Side-chain requirements for a nanobody against an archaeal plasmid stabilization protein

The site on this archaeal plasmid stabilization protein posed a problem of mixed chemistry. Aromatic and aliphatic side chains from its helices and a neighbouring strand lay among both acidic and basic groups, so a binder had to cover nonpolar surface without leaving buried charges unpaired. All structures and binding effects described here were predicted by computation, and none was measured.

Target sequence: MYKLLIRVKLSKELRKLNKKNHVLFEAIFKKADEICINPQHYKNLNYPLNKYKRVHIDSNFVLCFSVDEKAQTVTLVKLAHHKDAY

Starting nanobody sequence: QVQLVESGGGLVQPGGSLRLSCAASGFTFSDYVMTWVRQAPGKGPEWIAVIYQDVPKSRTDSTKGRFTISRDNAKNTLYLQMTSLKPEDTALYYCAKLLGAGSYIDYRGPGTQVTVSS

A model of the two together, with the target as the first chain:
């Protein structure tokens, strides 16, 4: 089981999201739990973003994260709308 | 050695307030997801709230809006602010250090008793 960290900018966004869109907020943390159980299940992005992985939260959002195998840590990096993730 | 020590429990009348504290040591407190759980006699454990770094999240509807989880990473302390207390809030309250995003308890404290009675 990996540790979960959240980049500061995303942490601030999530605090606001809890109030604005609670359903999405809950879905993000449900997915984060799945990620921390087996982060290597998820494919890396293509170069030059190959340090990062992405998952869909729903039809509209993508969660970007990184995995540090030495530290056994998953870091949540960014939440983006599907149209902006291109 | 991981240690979690809760305090702030006691006897309180309905409508009252309490602030529970959980003093943590033996690990890098700010790196871990933390939670408050309560257990009343004859009932299973009830997860009240979890805090992901500085992002709090309610886990149960019956305490939503009345109980607030927070932490002070400089003091290695987790808090539960309880208001509008009801007799059904009577339970042993304990804090726990979680693995990952909060699926598993890694360590828990011995708890502090909260009794709400007139």
């Amino acid at each position: 089981m990996y540790k979960l960290l959240i980049r500061v900018k995303l942490s601030k966004e999530l605090r606001k999201l809890n109030k604005k869109n609670h359903v999405l907020f809950e879905a993000i943390f449900k997915k984060a739990d799945e990620i921390c159980i087996n982060p290597q299940h998820y494919k890396n992005l293509n170069y030059p973003l190959n340090k990062y992985k992405r998952v869909h939260i729903d039809s509209n959002f993508v969660l970007c994260f990184s995995v540090d195998e030495k530290a056994q840590t998953v870091t949540l990096v960014k939440l983006a709308h599907h149209k902006d993730a291109y | 050695q991981v240690q979690l020590v809760e305090s702030g429990g006691g006897l309180v009348q309905p409508g009252g307030s309490l602030r529970l504290s959980c003093a943590a040591s033996g690990f890098t407190f700010s790196d871990y997801v933390m939670t408050w759980v309560r257990q009343a006699p004859g009932k299973g454990p009830e997860w009240i709230a979890v805090i992901y770094q500085d992002v709090p999240k309610s886990r149960t509807d019956s305490t939503k809006g009345r109980f607030t989880i927070s932490r002070d990473n400089a003091k290695n302390t987790l808090y539960l602010q309880m208001t509008s207390l009801k007799p059904e809030d009577t339970a042993l309250y304990y804090c726990a250090k979680l693995l990952g995003a909060g699926s598993y308890i890694d360590y828990r404290g011995p708890g502090t008793q909260v009794t709400v009675s007139s």

Each candidate was made from, and compared with, the best design so far, called the incumbent.

The first candidate carried p.Tyr32Asn in CDR1, where the tyrosine had rested against target Lys3. It was predicted to bind about as avidly as the incumbent and was not retained. Asn32 made no lasting contact, and binder Asp31 lost its salt bridge to Lys3, which suggested that these interactions contributed little.

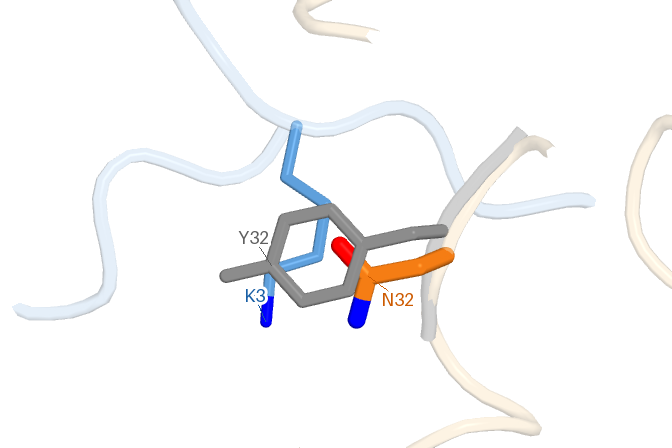
The p.Tyr32Asn substitution beside target Lys3, with the old side chain in gray, the new one in orange and the target in blue. Dashes in these pictures mark polar contacts in a single prediction; the discussion ignores those that don't recur across predictions.

In p.Asp54Asn/p.Gly102Lys, the CDR2 aspartate had made a backbone hydrogen bond to target Arg15, and the CDR3 glycine had grazed target Asp33. Predicted binding was sharply down. No reliable binding geometry emerged. Removing a negative charge near Arg15 may have been costly, but this could not be separated from the effect of the lysine.

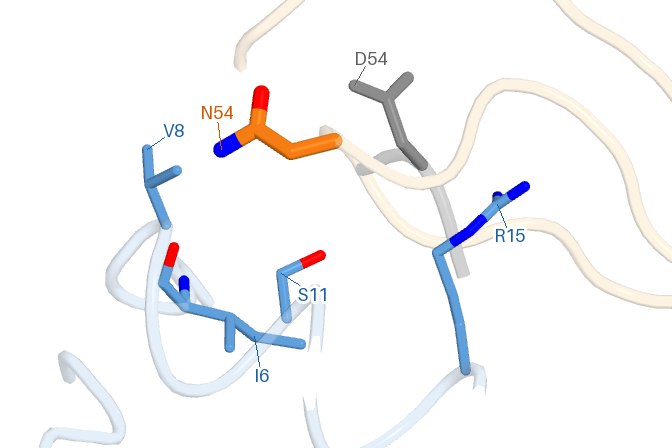
The p.Asp54Asn substitution overlaid on the incumbent's pose, with target Ile6, Val8, Ser11 and Arg15.

The substitution p.Val55Tyr enlarged a CDR2 residue nestled among Ser11, Leu14, Arg15, Phe25 and Phe29 of the target's helices. It greatly reduced predicted affinity. The complex could not be modelled with confidence, probably because a hollow suited to valine had no room for a phenol ring.

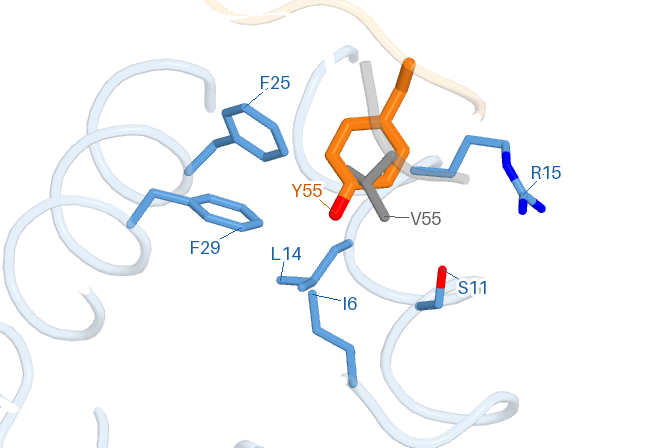
The p.Val55Tyr substitution among target Ile6, Ser11, Leu14, Arg15, Phe25 and Phe29.

The pair p.Lys57Tyr/p.Ser103Arg replaced a CDR2 lysine that lay along target Phe25, Glu26 and Phe29 and formed a salt bridge with the glutamate, together with a CDR3 serine hydrogen-bonded to target Asp33. Modelled binding deteriorated. The candidate's placement was uncertain, and disruption of either polar interaction could have been responsible.

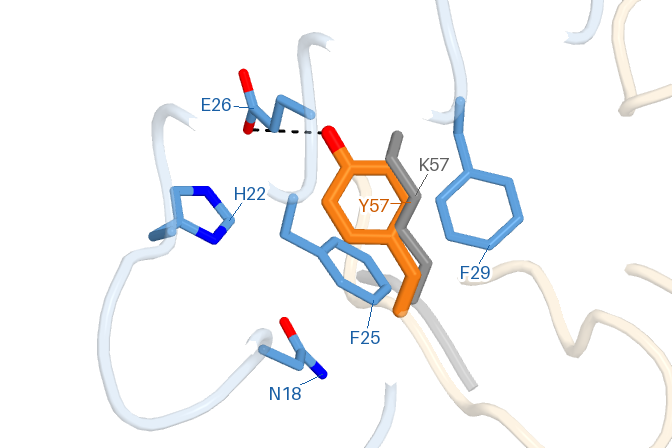
The p.Lys57Tyr substitution near target Asn18, His22, Phe25, Glu26 and Phe29.

With p.Val55Lys, a long, charged side chain replaced the valine held between target Leu14, Arg15, Phe25 and Phe29. In the prediction, the change seemed to hurt severely. No dependable pose was found. An ammonium group would presumably have had to shed water in a largely nonpolar hollow, close to the positive charge of Arg15.

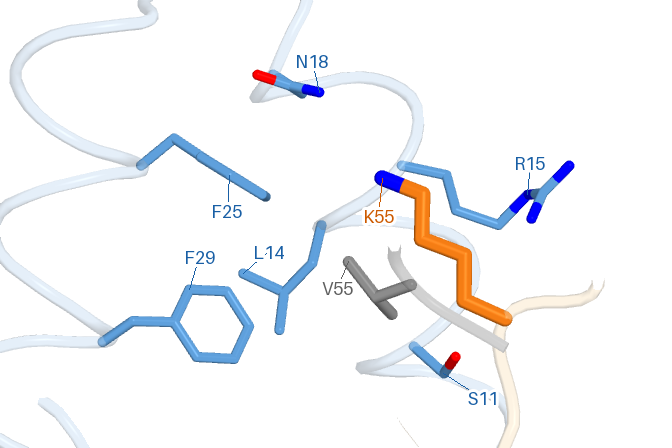
The p.Val55Lys substitution overlaid on the incumbent's pose, with target Ser11, Leu14, Arg15, Asn18, Phe25 and Phe29.

The candidate p.Asp54Pro altered the CDR2 residue whose backbone bonded to target Arg15. It was expected to bind far less avidly than the incumbent. Its contacts could not be assigned. Proline lacks both a carboxylate and an amide hydrogen, and it restricts the backbone, so both the polar interactions and the shape of the loop may have suffered.

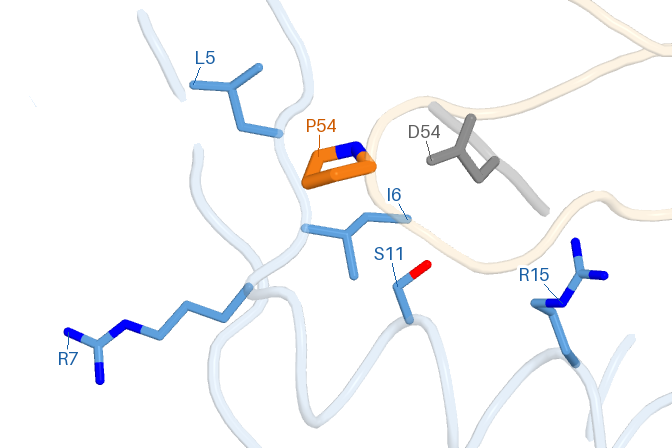
The p.Asp54Pro substitution superimposed on the incumbent's pose, with target Leu5, Ile6, Arg7, Ser11 and Arg15.

In p.Gln53Phe/p.Leu99Val, the CDR2 glutamine had lain against Leu5 and Ile6 of the target's strand, and the CDR3 leucine against target Met1. Computed binding fell steeply. The model gave no trustworthy arrangement. A rigid ring might have crowded the strand, or the shorter valine might have fallen short of Met1, but neither substitution was tested alone.

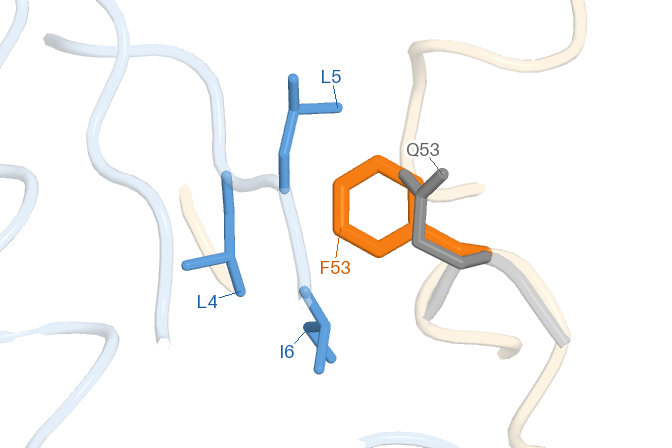
The p.Gln53Phe substitution overlaid on the incumbent's pose, with target Leu4, Leu5 and Ile6.

Both parts of p.Tyr52Leu/p.Ser58Arg lay in CDR2, where the tyrosine had contacted target Leu4 and Phe29 and the serine had only brushed target Glu26. Together they strongly reduced predicted affinity. The binder could not be placed securely. Loss of aromatic packing was a plausible cause, although the added arginine could also have contributed.

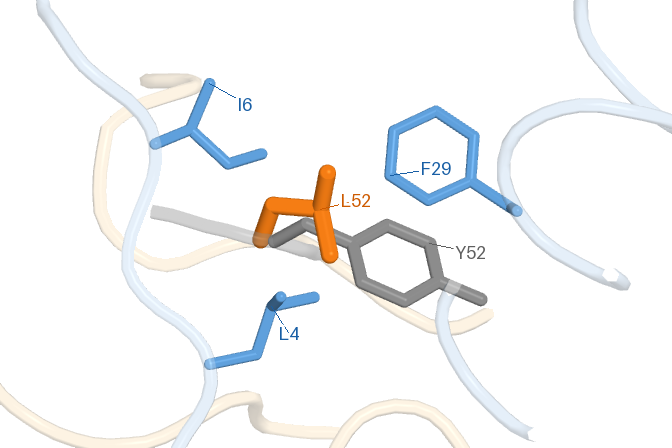
The p.Tyr52Leu substitution superimposed on the incumbent's pose, with target Leu4, Ile6 and Phe29.

The substitution p.Lys57Ser removed the long side chain that had covered target Phe25 and Phe29 and paired with target Glu26. Modelled binding improved, and this candidate became the incumbent. Ser57 touched only Phe25, but binder Tyr52 now also reached that ring, and the backbones of binder Ala101 and Gly102 gained hydrogen bonds to target Asp33. A small resettling of the loops may have outweighed the lost salt bridge.

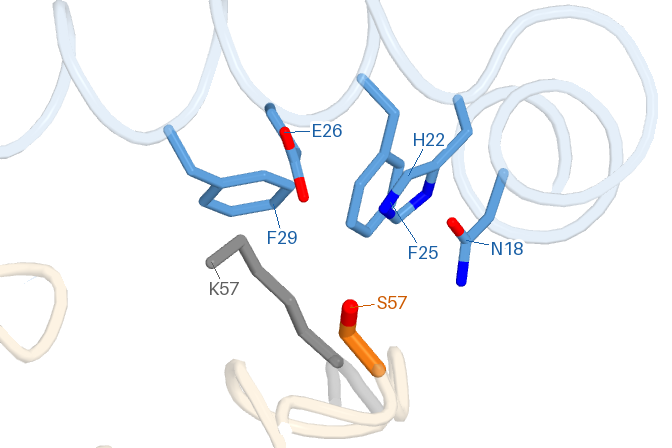
The p.Lys57Ser substitution near target Asn18, His22, Phe25, Glu26 and Phe29.

The pair p.Tyr32Asn/p.Gly102Glu changed the tyrosine beside target Lys3 and the glycine whose backbone now bonded to target Asp33. The change seemed to help predicted binding, and both substitutions were carried forward with Ser57. Glu102 kept the backbone bond and lay against target Lys30 and Asp33, while Asn32 scarcely reached Lys3. Binder Leu99 gained contact with Lys3, binder Ala101 met target Phe29, and binder Gly100 formed a main-chain hydrogen bond with target Tyr2. Meanwhile, binder Asp31 lost its packing and salt bridge with Lys3, and binder Tyr52 left target Phe25. Since p.Tyr32Asn alone had appeared neutral, the glutamate was the likelier contributor, its added packing perhaps offsetting the like charge of Asp33 nearby.

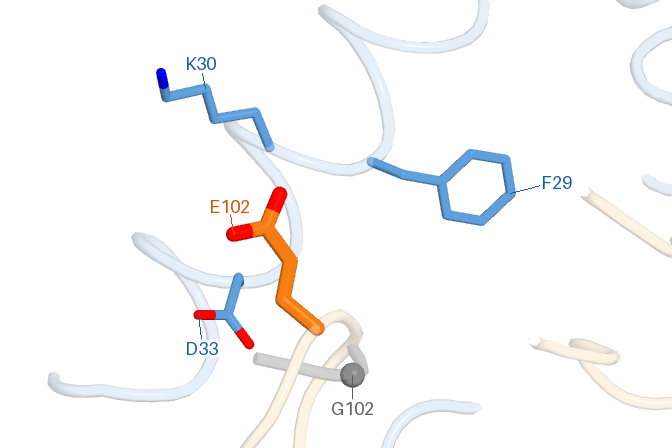
The p.Gly102Glu substitution beside target Phe29, Lys30 and Asp33.

In p.Val33Ser/p.Glu102Ser, serines replaced a CDR1 valine in marginal contact with target Leu4 and the glutamate lying against target Lys30 and Asp33. This candidate was predicted to bind less avidly than the incumbent. Ser33 had no stable partner, and Ser102 hydrogen-bonded to Asp33 through both backbone and side chain but lost the glutamate's packing. Target Phe29 gained contact with binder Val55 and lost it with binder Ala101. The extra hydrogen bond apparently did not compensate for lost packing at position 102, weaker support of the loops at position 33, or both.

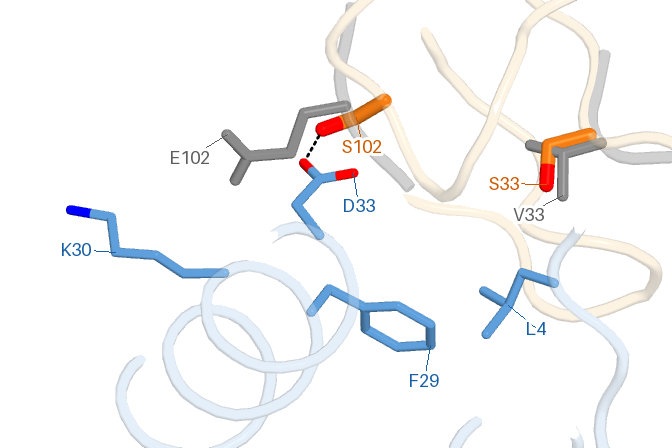
The p.Val33Ser/p.Glu102Ser substitutions with target Leu4, Phe29, Lys30 and Asp33.

The candidate p.Asp54Asn/p.Val55Ile changed adjacent CDR2 residues. In the incumbent, the aspartate hydrogen-bonded to target Ser11, and the valine sat against target Ser11, Leu14, Arg15 and Phe25. Predicted binding was down by a wide margin. No convincing complex was obtained, so the missing charge and the extra methylene group both remained possible causes.

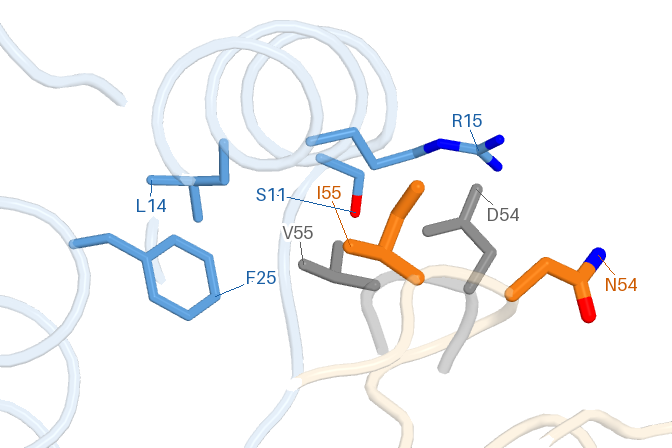
The p.Asp54Asn/p.Val55Ile substitutions overlaid on the incumbent's pose, with target Ser11, Leu14, Arg15 and Phe25.

With p.Asp54Gly, the side chain that bonded to target Ser11 was removed altogether. The substitution greatly reduced computed affinity. The pose was again unresolved. As flexible glycine and rigid proline had fared alike, the simplest inference was that the aspartate side chain itself mattered beside target Ser11 and Arg15, a reading consistent with both Asn54 candidates.

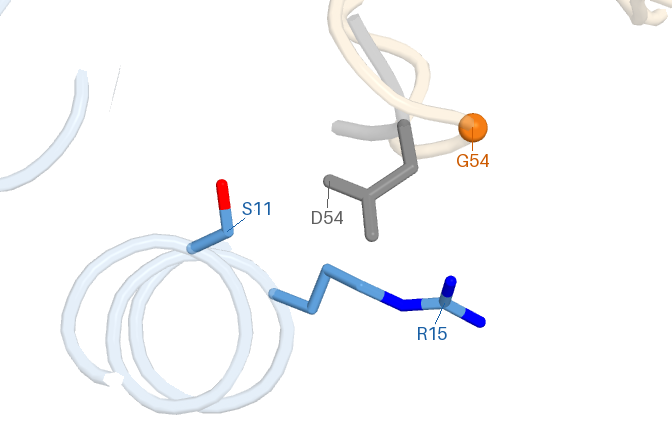
The p.Asp54Gly substitution superimposed on the incumbent's pose, with target Ser11 and Arg15.

The substitution p.Tyr52His put a smaller, more polar ring in place of the tyrosine resting on target Phe29. Modelled binding deteriorated severely. No new contacts could be established. Taken with the earlier Leu52 candidate, this suggested that the nonpolar patch required a large aromatic surface, which neither imidazole nor an aliphatic chain supplied.

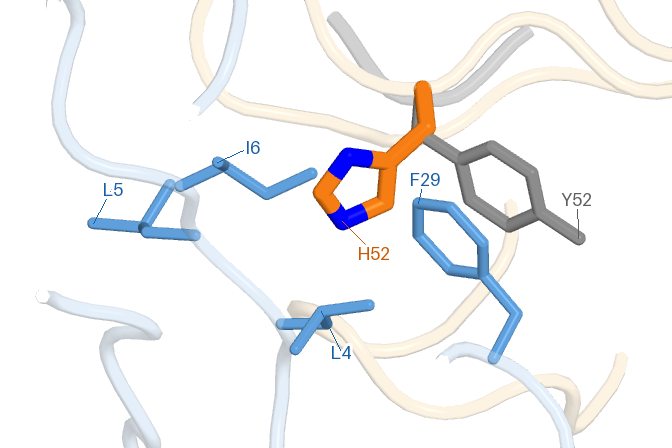
The p.Tyr52His substitution overlaid on the incumbent's pose, with target Leu4, Leu5, Ile6 and Phe29.

In CDR3, p.Ala101Gly took the methyl group from a residue that fitted against target Phe29, Ala32 and Asp33 and bonded to Asp33 through its backbone. The change seemed to hurt predicted binding badly. The model settled on no firm placement. The methyl group probably filled a small recess on the helix, and glycine may also have loosened the loop.

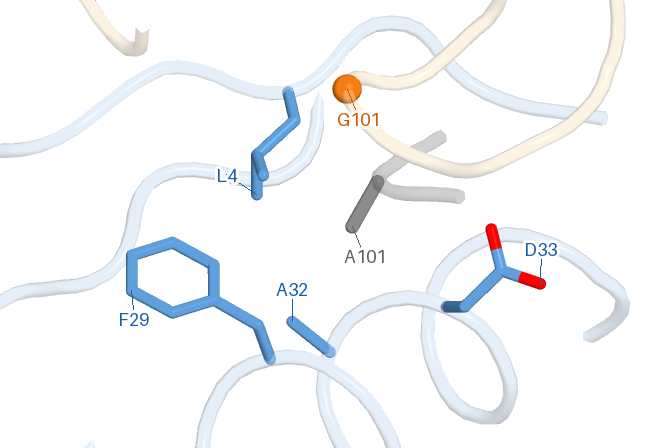
The p.Ala101Gly substitution superimposed on the incumbent's pose, with target Leu4, Phe29, Ala32 and Asp33.

The candidate p.Leu99Phe introduced an aromatic ring where the CDR3 leucine had met target Met1 and Lys3. It was expected to bind much less avidly than the incumbent. Its orientation on the target was uncertain. Because phenylalanine is also hydrophobic, shape was the likely constraint, in keeping with the earlier candidate containing Val99.

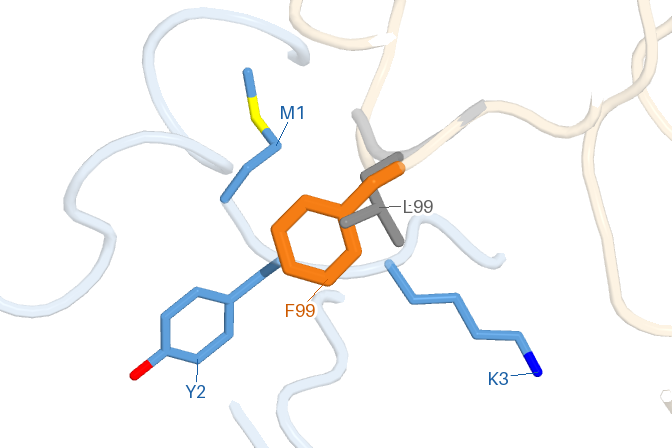
The p.Leu99Phe substitution overlaid on the incumbent's pose, with target Met1, Tyr2 and Lys3.

The substitution p.Ser57Lys returned the original residue to a position where serine touched only target Phe25. Predicted binding was sharply up, and the candidate became the incumbent. Lys57 again lay along target Phe25, Glu26 and Phe29 and restored the salt bridge to Glu26. Binder Tyr52 regained target Leu4 and binder Val55 regained Phe29, whereas binder Ala101 left Phe29 and binder Pro56 lost a backbone hydrogen bond to target Asn18. Lysine had made the same contacts when serine was preferred, so they did not explain the reversal. Its value apparently depended on the residues now at binder positions 32 and 102.

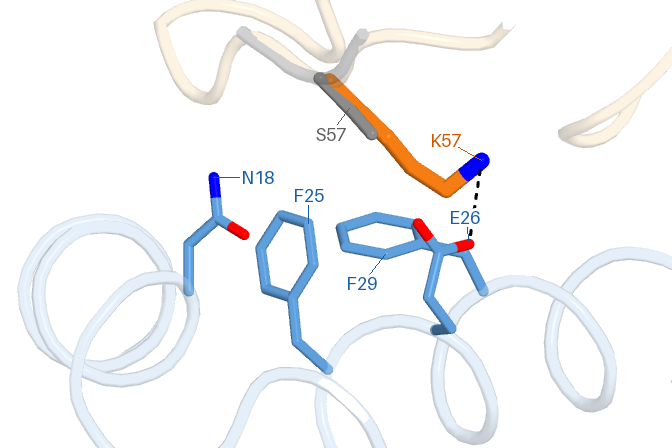
The p.Ser57Lys substitution near target Asn18, Phe25, Glu26 and Phe29.

This candidate was the best design overall. It differed from the start only by p.Tyr32Asn/p.Gly102Glu, yet it was predicted to bind far better, and its interface was modelled with confidence.

Final nanobody sequence: QVQLVESGGGLVQPGGSLRLSCAASGFTFSDNVMTWVRQAPGKGPEWIAVIYQDVPKSRTDSTKGRFTISRDNAKNTLYLQMTSLKPEDTALYYCAKLLGAESYIDYRGPGTQVTVSS

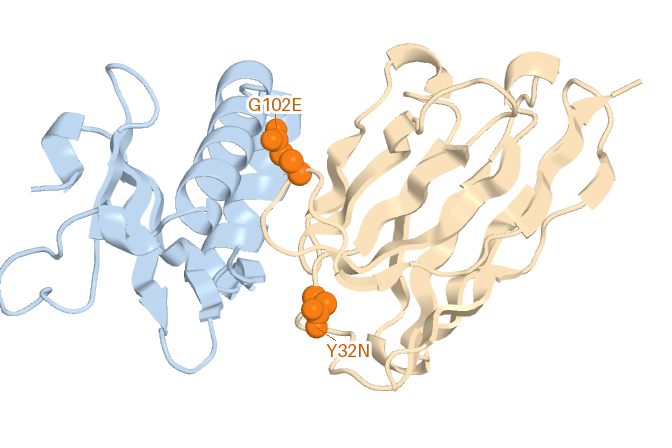
The whole final complex, with the target in pale blue, the binder in pale orange and the side chains of p.Tyr32Asn/p.Gly102Glu as orange spheres.

The predictions favored an interface carried by CDR2 and CDR3, with the CDR1 contacts to target Lys3 dispensable. In CDR2 they favored a large aromatic Tyr52 against target Leu4, Ile6 and Phe29, an acidic Asp54 that hydrogen-bonded to target Ser11 and formed a salt bridge with Arg15, and a compact, nonpolar Val55 in the hollow between the helices. Binder Gln53 bonded to the backbone of target Ile6, although its contribution was never isolated. Binder Lys57, paired with target Glu26, was preferred to serine only once the binder carried Asn32 and Glu102.

In CDR3 the predictions favored an aliphatic Leu99 against target Met1 and Lys3, the small methyl group of Ala101 against target Ala32 and Asp33, and probably glutamate at position 102, with the backbones of positions 101 and 102 bonded to Asp33. Binder Gly100 and Tyr104 engaged target Tyr2 and Met1, respectively, but were not varied. The predictions argued against added bulk or positive charge at binder position 55, loss of the carboxylate at 54, a smaller side chain at 52, phenylalanine at 99 and glycine at 101.